Side-chain changes in a minibinder against a TrmB family regulator

The target was a TrmB family transcriptional regulator from Halalkalicoccus, or possibly one domain of it.

Target sequence: MSTAQPEYEHDADATLEGLPTTLESSNSKLVYFYLSAADSATVDDLQSALDMKQLALFPVLQTLESEDLITRNGETYALAA

Starting binder sequence: SESDFEEEFAQFDKFAKSVLKVAIKKGMSLKRFAKILKDFLAAVGMPDFAQEEFEKVPDDPSEEDKEKLGKELEKEFKEYLKKQQ

This is the structural model for those sequences.
Amino acid sequence: MSTAQPEYEHDADATLEGLPTTLESSNSKLVYFYLSAADSATVDDLQSALDMKQLALFPVLQTLESEDLITRNGETYALAA
Amino acid sequence: SESDFEEEFAQFDKFAKSVLKVAIKKGMSLKRFAKILKDFLAAVGMPDFAQEEFEKVPDDPSEEDKEKLGKELEKEFKEYLKKQQ
Repeated sequence: MSTAQPEYEHDADATLEGLPTTLESSNSKLVYFYLSAADSATVDDLQSALDMKQLALFPVLQTLESEDLITRNGETYALAA
Repeated sequence: SESDFEEEFAQFDKFAKSVLKVAIKKGMSLKRFAKILKDFLAAVGMPDFAQEEFEKVPDDPSEEDKEKLGKELEKEFKEYLKKQQ
């Protein structure tokens, strides 16, 4: 009954991870954290580094960009500030 | 289960190798590299893996320190898999 969970505000999702739930897929995690290391990357860079086909990569990039987790500048992607 | 950890290791191994190449090329600090790996491990369900090794990383590590971290992480992962069996 009193499932009232102020705990949601204390959960790691909001504080420790700092990541929204849209990063649930493995490919999304790989791309996001790779960009945190590389600062920026082209599609070719991501395909080579992560051994990920364009068919799998483009939907991930679109989702991450639509959620403002990454930005595109010309041919390169980077984490949003 | 063992298969769950094998899948997570495959993801970590692929990620770590890719990021290591970037880290060497860019002269990334070892502390930055360790933080990225630690955050990724948390995201894939391995938040307790090698925490001490990540926390021991000095702010200004030598190339030897970087090599030692990589070897220690690999050793820790193999031991981690054995404990989960």

All structures and outcomes below were computed rather than measured, and real binding may differ from these predictions.

The first mutant, Asp39Glu in the binder's second helix, was predicted to bind more weakly than the starting design. The aspartate had rested against the target's Phe33, whereas the mutant could not be placed on the target with confidence. Since the charge was unchanged, the extra length of glutamate may have been the difficulty.

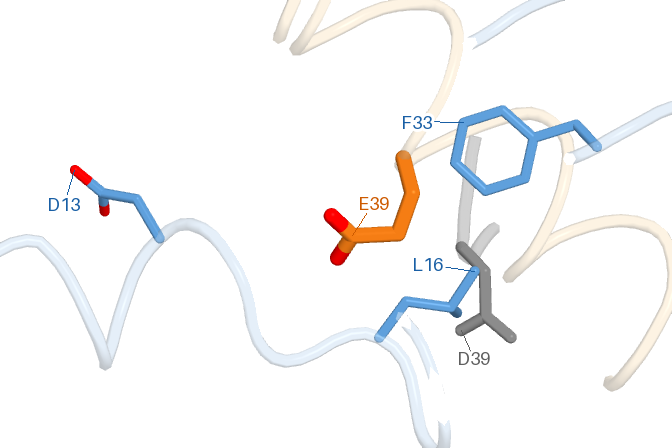
Asp39Glu beside the target's Asp13, Leu16 and Phe33, with the old side chain gray, the new one orange and target residues blue. These views use one predicted model apiece and draw its polar contacts as dashes; the description keeps to bonds found in a majority of the models.

Arg32Leu and Phe40Leu, also in the second helix, together weakened predicted binding. Arg32 had donated a hydrogen bond to the backbone of the target's Ser36, and Phe40 had lain against its Lys29, Leu30 and Phe33. Leucine can neither donate that bond nor cover as much surface as a ring, but the mutant's position was uncertain and neither change could be singled out.

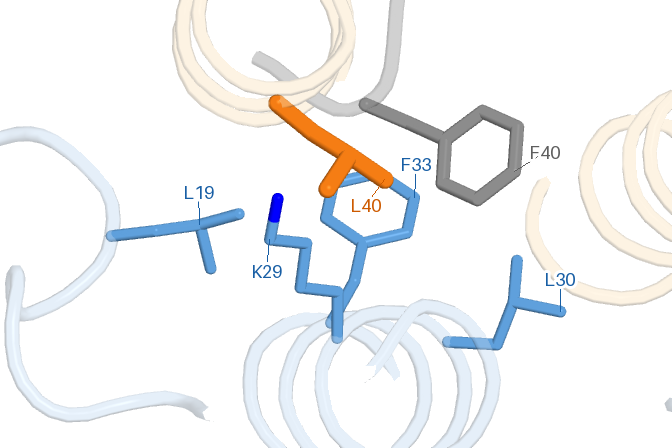
Phe40Leu with the target's Leu19, Lys29, Leu30 and Phe33.

With Phe15Ile, in the first helix, the binder was predicted to bind more weakly. Phe15 had touched the target's Leu30 and Phe33, and no reliable arrangement emerged with isoleucine. The replacement is still hydrophobic, so its shape, branched next to the backbone, may have suited the helix or this patch poorly.

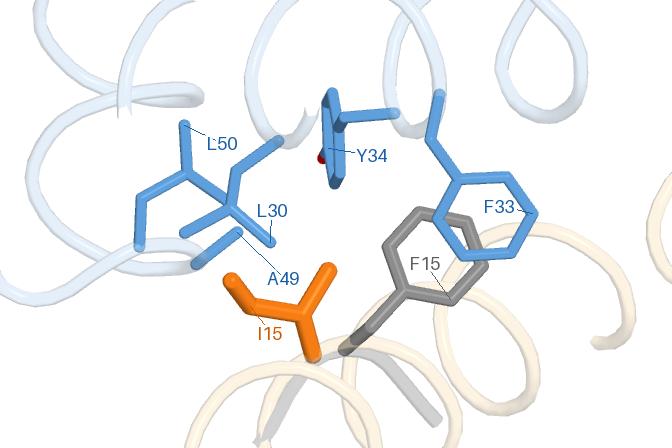
Phe15Ile with the target's Leu30, Phe33 and Tyr34.

A mutant combining Lys14Ser, Val19Leu, Lys26Met and Ala42Met was expected to bind more weakly, and its placement was doubtful. Lys14 had hydrogen-bonded to the backbone of the target's Leu50, Val19 had touched its Ala37, and Lys26 had formed a salt bridge with its Asp39; Ala42 had no persistent contact. Removing both lysines plausibly cost two polar anchors, although their effects could not be separated from the rest.

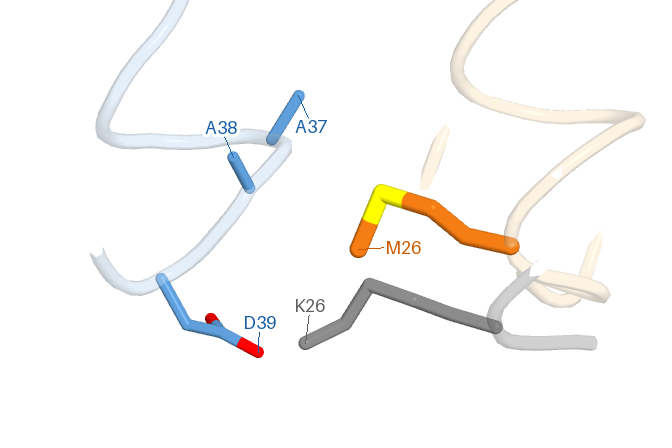
Lys26Met, overlaid on the earlier pose, near the target's Ala37, Ala38 and Asp39.

Ser18Ala, in the first helix, was predicted to bind more tightly and became the best design so far. Alanine kept the serine's contacts with the target's Tyr34 and Ala49 but gave up a hydrogen bond to the Ala49 backbone, while the binder's Gln11 gained contact with the target's Leu30. A small nonpolar side chain that favors helices was apparently worth more here than the bond.

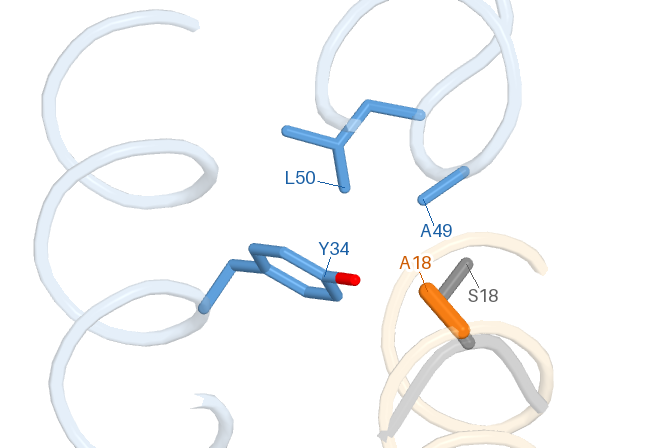
Ser18Ala with the target's Tyr34, Ala49 and Leu50.

On this new background, Met28Leu was predicted to bind much more weakly. From the loop after the first helix, methionine had reached the target's Ala37, which leucine only grazed. New contacts from the binder's Phe15 to the target's Tyr34, and from its Lys35 to the target's Asp13, did not compensate. The reach and flexibility of an unbranched side chain probably mattered.

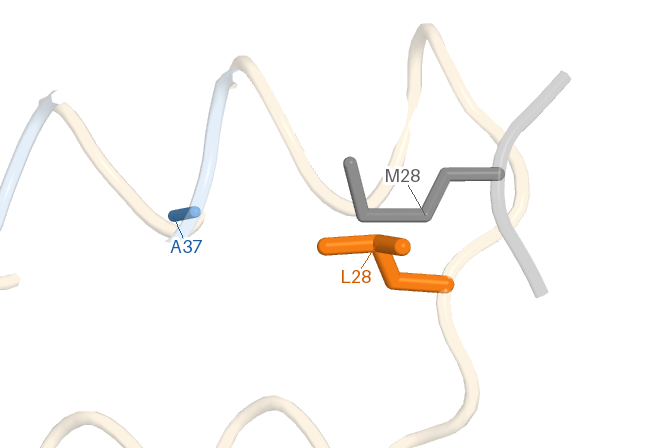
Met28Leu beside the target's Ala37.

Gln11Val left predicted binding about the same and was not kept. Valine preserved the first helix's contacts with the target's Ser26 and Leu30 without glutamine's hydrogen bond to Ser26, while the binder's Asp39 lost touch with the target's Phe33. The hydrogen bond therefore seemed dispensable.

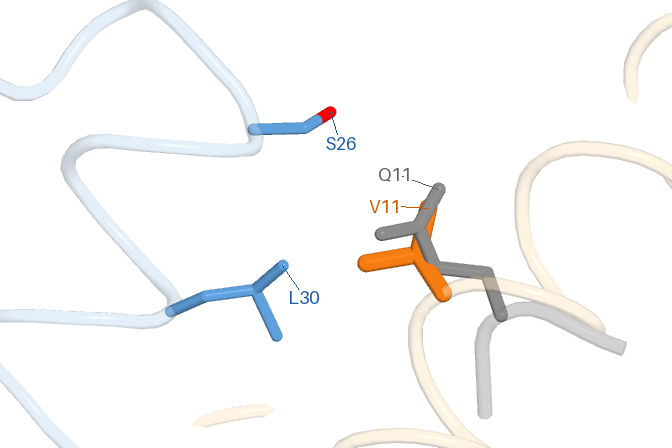
Gln11Val with the target's Ser26 and Leu30, the old binder overlaid on the new pose.

Lys26Asp, Asp39Glu, Phe40Val and Ala43Val together gave far weaker predicted binding, with no dependable placement. Lys26Asp put a negative charge where lysine had paired with the target's Asp39. The other three changes altered residues that had all touched the target's Phe33. Charge repulsion and disturbed packing may both have contributed.

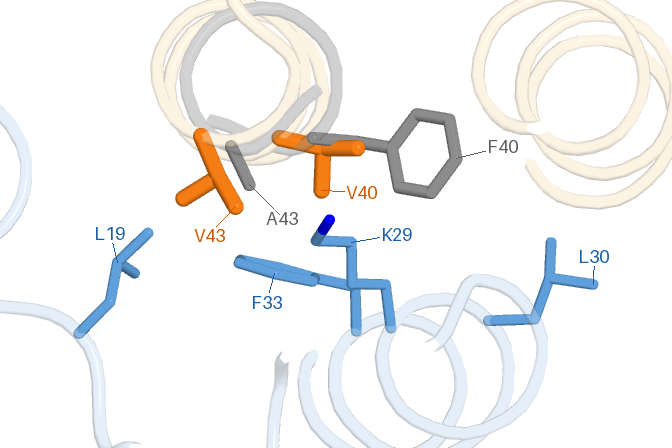
Phe40Val and Ala43Val, overlaid on the earlier pose, near the target's Lys29, Leu30 and Phe33.

The mutant carrying Phe5Ala and Gln11Leu was predicted to bind more tightly, replacing Ser18Ala alone as the best design so far. Leucine lay against the target's Ser26 and Leu30 without the hydrogen bond, and the binder's Phe15 gained contact with the target's Tyr34. Leucine is larger than valine and better suited to helices, which might explain the different result. Position 5 made no lasting contact before or after, but a contribution from Phe5Ala could not be excluded.

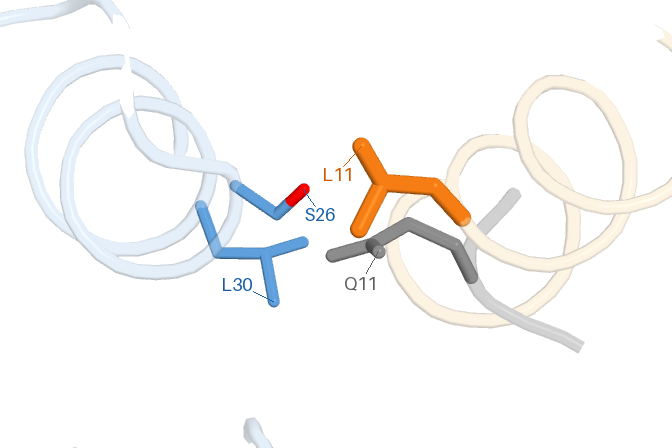
Gln11Leu with the target's Ser26 and Leu30.

Predicted binding fell sharply with Lys26Val, Arg32Ala, Phe40Met and Ala43Gly, and the complex could not be modelled reliably. These changes removed the groups that had bonded to the target's Asp39 and Ser36, along with the ring and methyl group that had met its Phe33. Glycine may also have loosened the second helix, but no single cause was isolated.

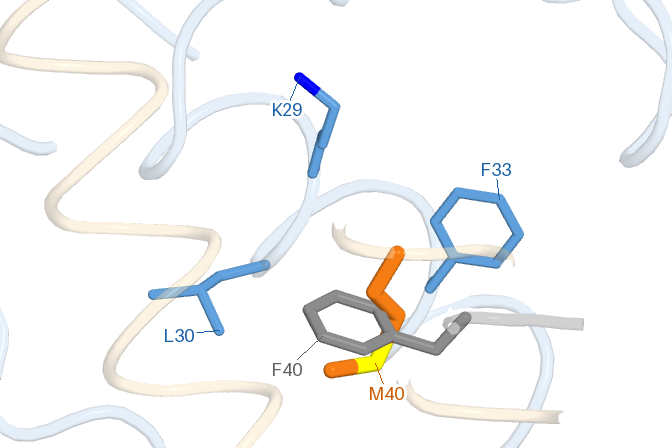
Phe40Met, overlaid on the earlier pose, near the target's Lys29, Leu30 and Phe33.

The combination of Lys14Ile, Phe15Ile, Arg32Val and Phe40Trp was predicted to bind much more weakly. Lys14 and Arg32 had supplied hydrogen bonds to the target's backbone, and both phenylalanines had covered its Leu30 and Phe33. No trustworthy complex showed what the replacements did. Phe15Ile had already been unfavorable alone, and tryptophan may have crowded the same patch.

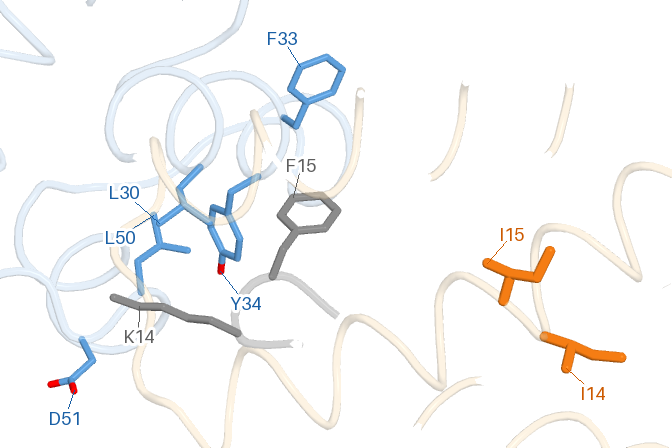
Phe15Ile and Lys14Ile, overlaid on the earlier pose, near the target's Leu30, Phe33, Tyr34 and Leu50.

Ser3Ala made little difference to predicted binding and was not retained. Neither residue, near the start of the first helix, made regular contact with the target.

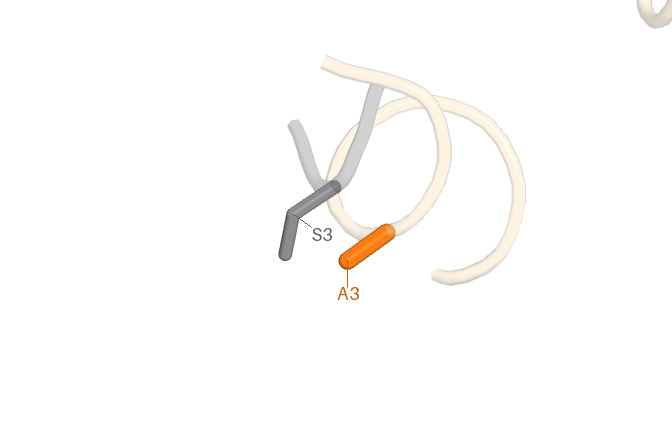
Ser3Ala, with no target residue close enough to be drawn.

Much weaker binding was predicted for Lys14His with Ala43Arg, a mutant whose position on the target remained unclear. Lys14 had lain along the target's Leu30 and Leu50 and bonded to the Leu50 backbone, while Ala43 had sat against its Phe33. Histidine may have been too short for the first role, or arginine too bulky for the second.

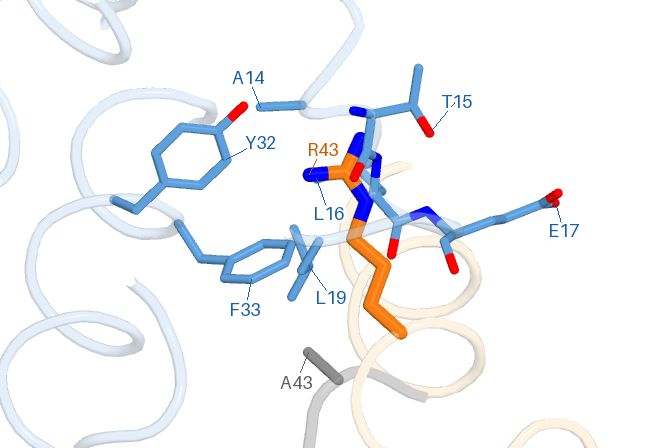
Ala43Arg, overlaid on the earlier pose, near the target's Glu17, Leu19, Tyr32 and Phe33.

The Asp39Asn mutant was predicted to bind about as tightly as the best design so far, which stood. Asparagine kept the contact with the target's Phe33, although the binder's Val44 lost its contact with the target's Lys29. Together with the glutamate result, this suggested that length mattered more than charge here.

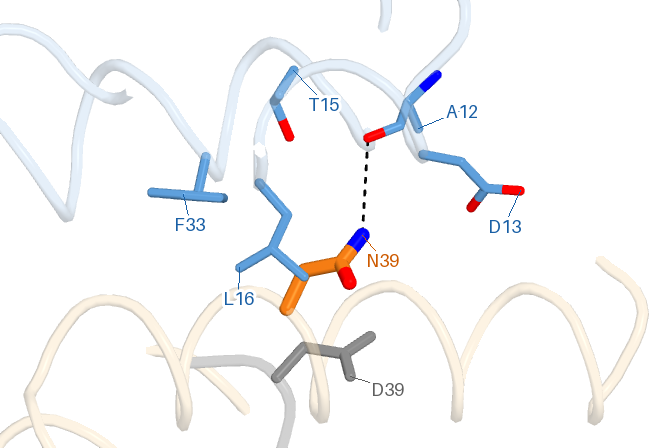
Asp39Asn with the target's Asp13, Leu16 and Phe33.

Glu74Lys had no appreciable effect on predicted binding and was set aside. This charge reversal lay in the fourth helix, where neither side chain engaged the target.

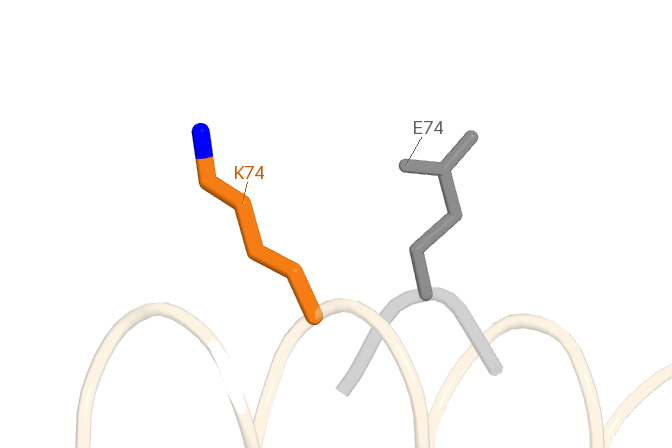
Glu74Lys, with no target residue within drawing range.

For Arg32Lys, predicted binding was essentially unchanged, and arginine stayed. Lysine lost the hydrogen bond to the backbone of the target's Ser36 and found no stable substitute. That bond was thus unlikely to explain, by itself, the earlier losses involving position 32.

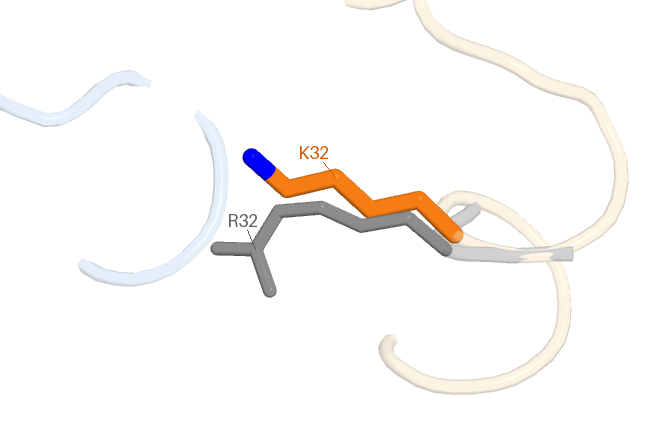
Arg32Lys, with the old binder overlaid on the new pose and no target residue near enough to be drawn.

Val44Glu, in the second helix, was predicted to bind more weakly. Valine had packed against the target's Lys29, and glutamate formed a salt bridge with it instead. The backbone of the binder's Ala43 also gained a hydrogen bond to that lysine, but its Phe15 lost the target's Tyr34. The new polar contacts perhaps did not repay the lost packing and the cost of stripping water from charged groups.

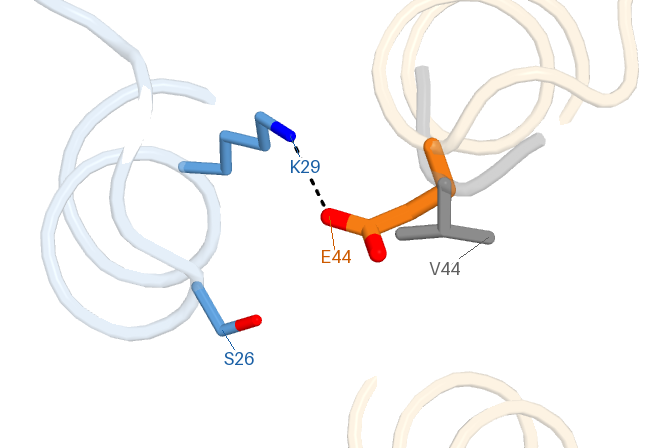
Val44Glu with the target's Ser26 and Lys29.

Phe15Trp paired with Val44Gln was expected to bind far more weakly. Tryptophan retained the target's Leu30 and Phe33, exchanged Tyr34 for Leu50 and hydrogen-bonded to the Leu30 backbone, while glutamine only brushed Ser26 and Lys29. The binder's Lys14 gained contact with the target's Asp51 but lost its backbone bond, and Leu11 and Val19 lost the target's Ser26 and Ala37, respectively. The larger ring may have displaced the first helix, although Val44Gln could have shared the responsibility.

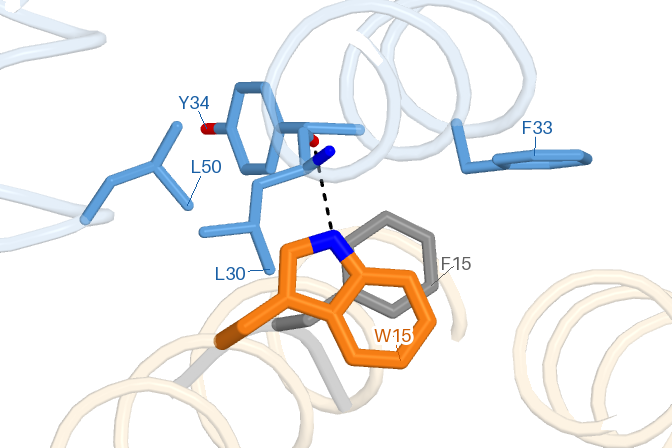
Phe15Trp with the target's Leu30, Phe33, Tyr34 and Leu50, the old binder overlaid on the new pose.

The mutant with Phe15Leu, Gly27Lys, Gly70Arg and Glu72Ala was predicted to bind much more tightly, and all four changes were kept. Leucine held the target's Leu30 and Phe33 but no longer reached Tyr34. Position 27, in the loop, and positions 70 and 72, in the fourth helix, had no persistent target contacts before or after. The contacts alone did not explain the gain. Leucine, branching farther from the backbone than isoleucine, may have fitted well, or replacing the glycines may have stiffened the binder.

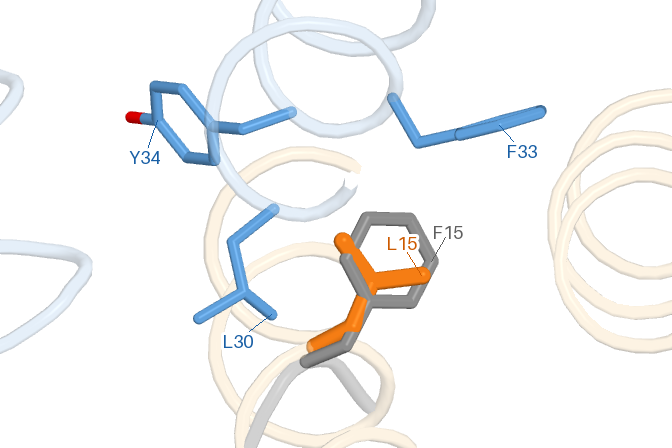
Phe15Leu with the target's Leu30, Phe33 and Tyr34.

This mutant was the best overall, with a confidently modelled interface and far tighter predicted binding than the start. It carried Phe5Ala, Gln11Leu, Phe15Leu, Ser18Ala, Gly27Lys, Gly70Arg and Glu72Ala.

Final binder sequence: SESDAEEEFALFDKLAKAVLKVAIKKKMSLKRFAKILKDFLAAVGMPDFAQEEFEKVPDDPSEEDKEKLRKALEKEFKEYLKKQQ

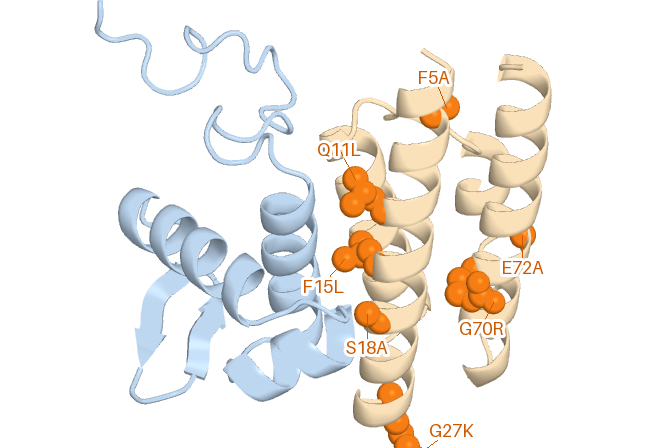
The final complex, with the target pale blue, the binder pale orange and side chains that differ from the start as orange spheres.

Overall, the predictions favored a closely fitted nonpolar surface against the target's Leu30, Phe33, Tyr34 and Ala37. In the binder's first helix this meant leucine at 11 and 15, both introduced alongside other changes, and a small alanine at 18, with Val19 and Val22 extending the patch. The loop favored the long, flexible Met28. The second helix contributed Ile36, Phe40, Ala43 and Val44, with a short aspartate or asparagine at 39. Lys14 bonded to the backbone of the target's Leu50, and Lys26 paired with the target's Asp39, while position 32 accepted arginine or lysine.

The predictions argued against isoleucine at 15, leucine at 28 and glutamate at 39 or 44. Tryptophan at 15 and replacements of Lys14, Lys26, Phe40 or Ala43 also fared poorly, though only tested in combinations. Extra hydrogen bonds and salt bridges were not favored when they came at the expense of packing.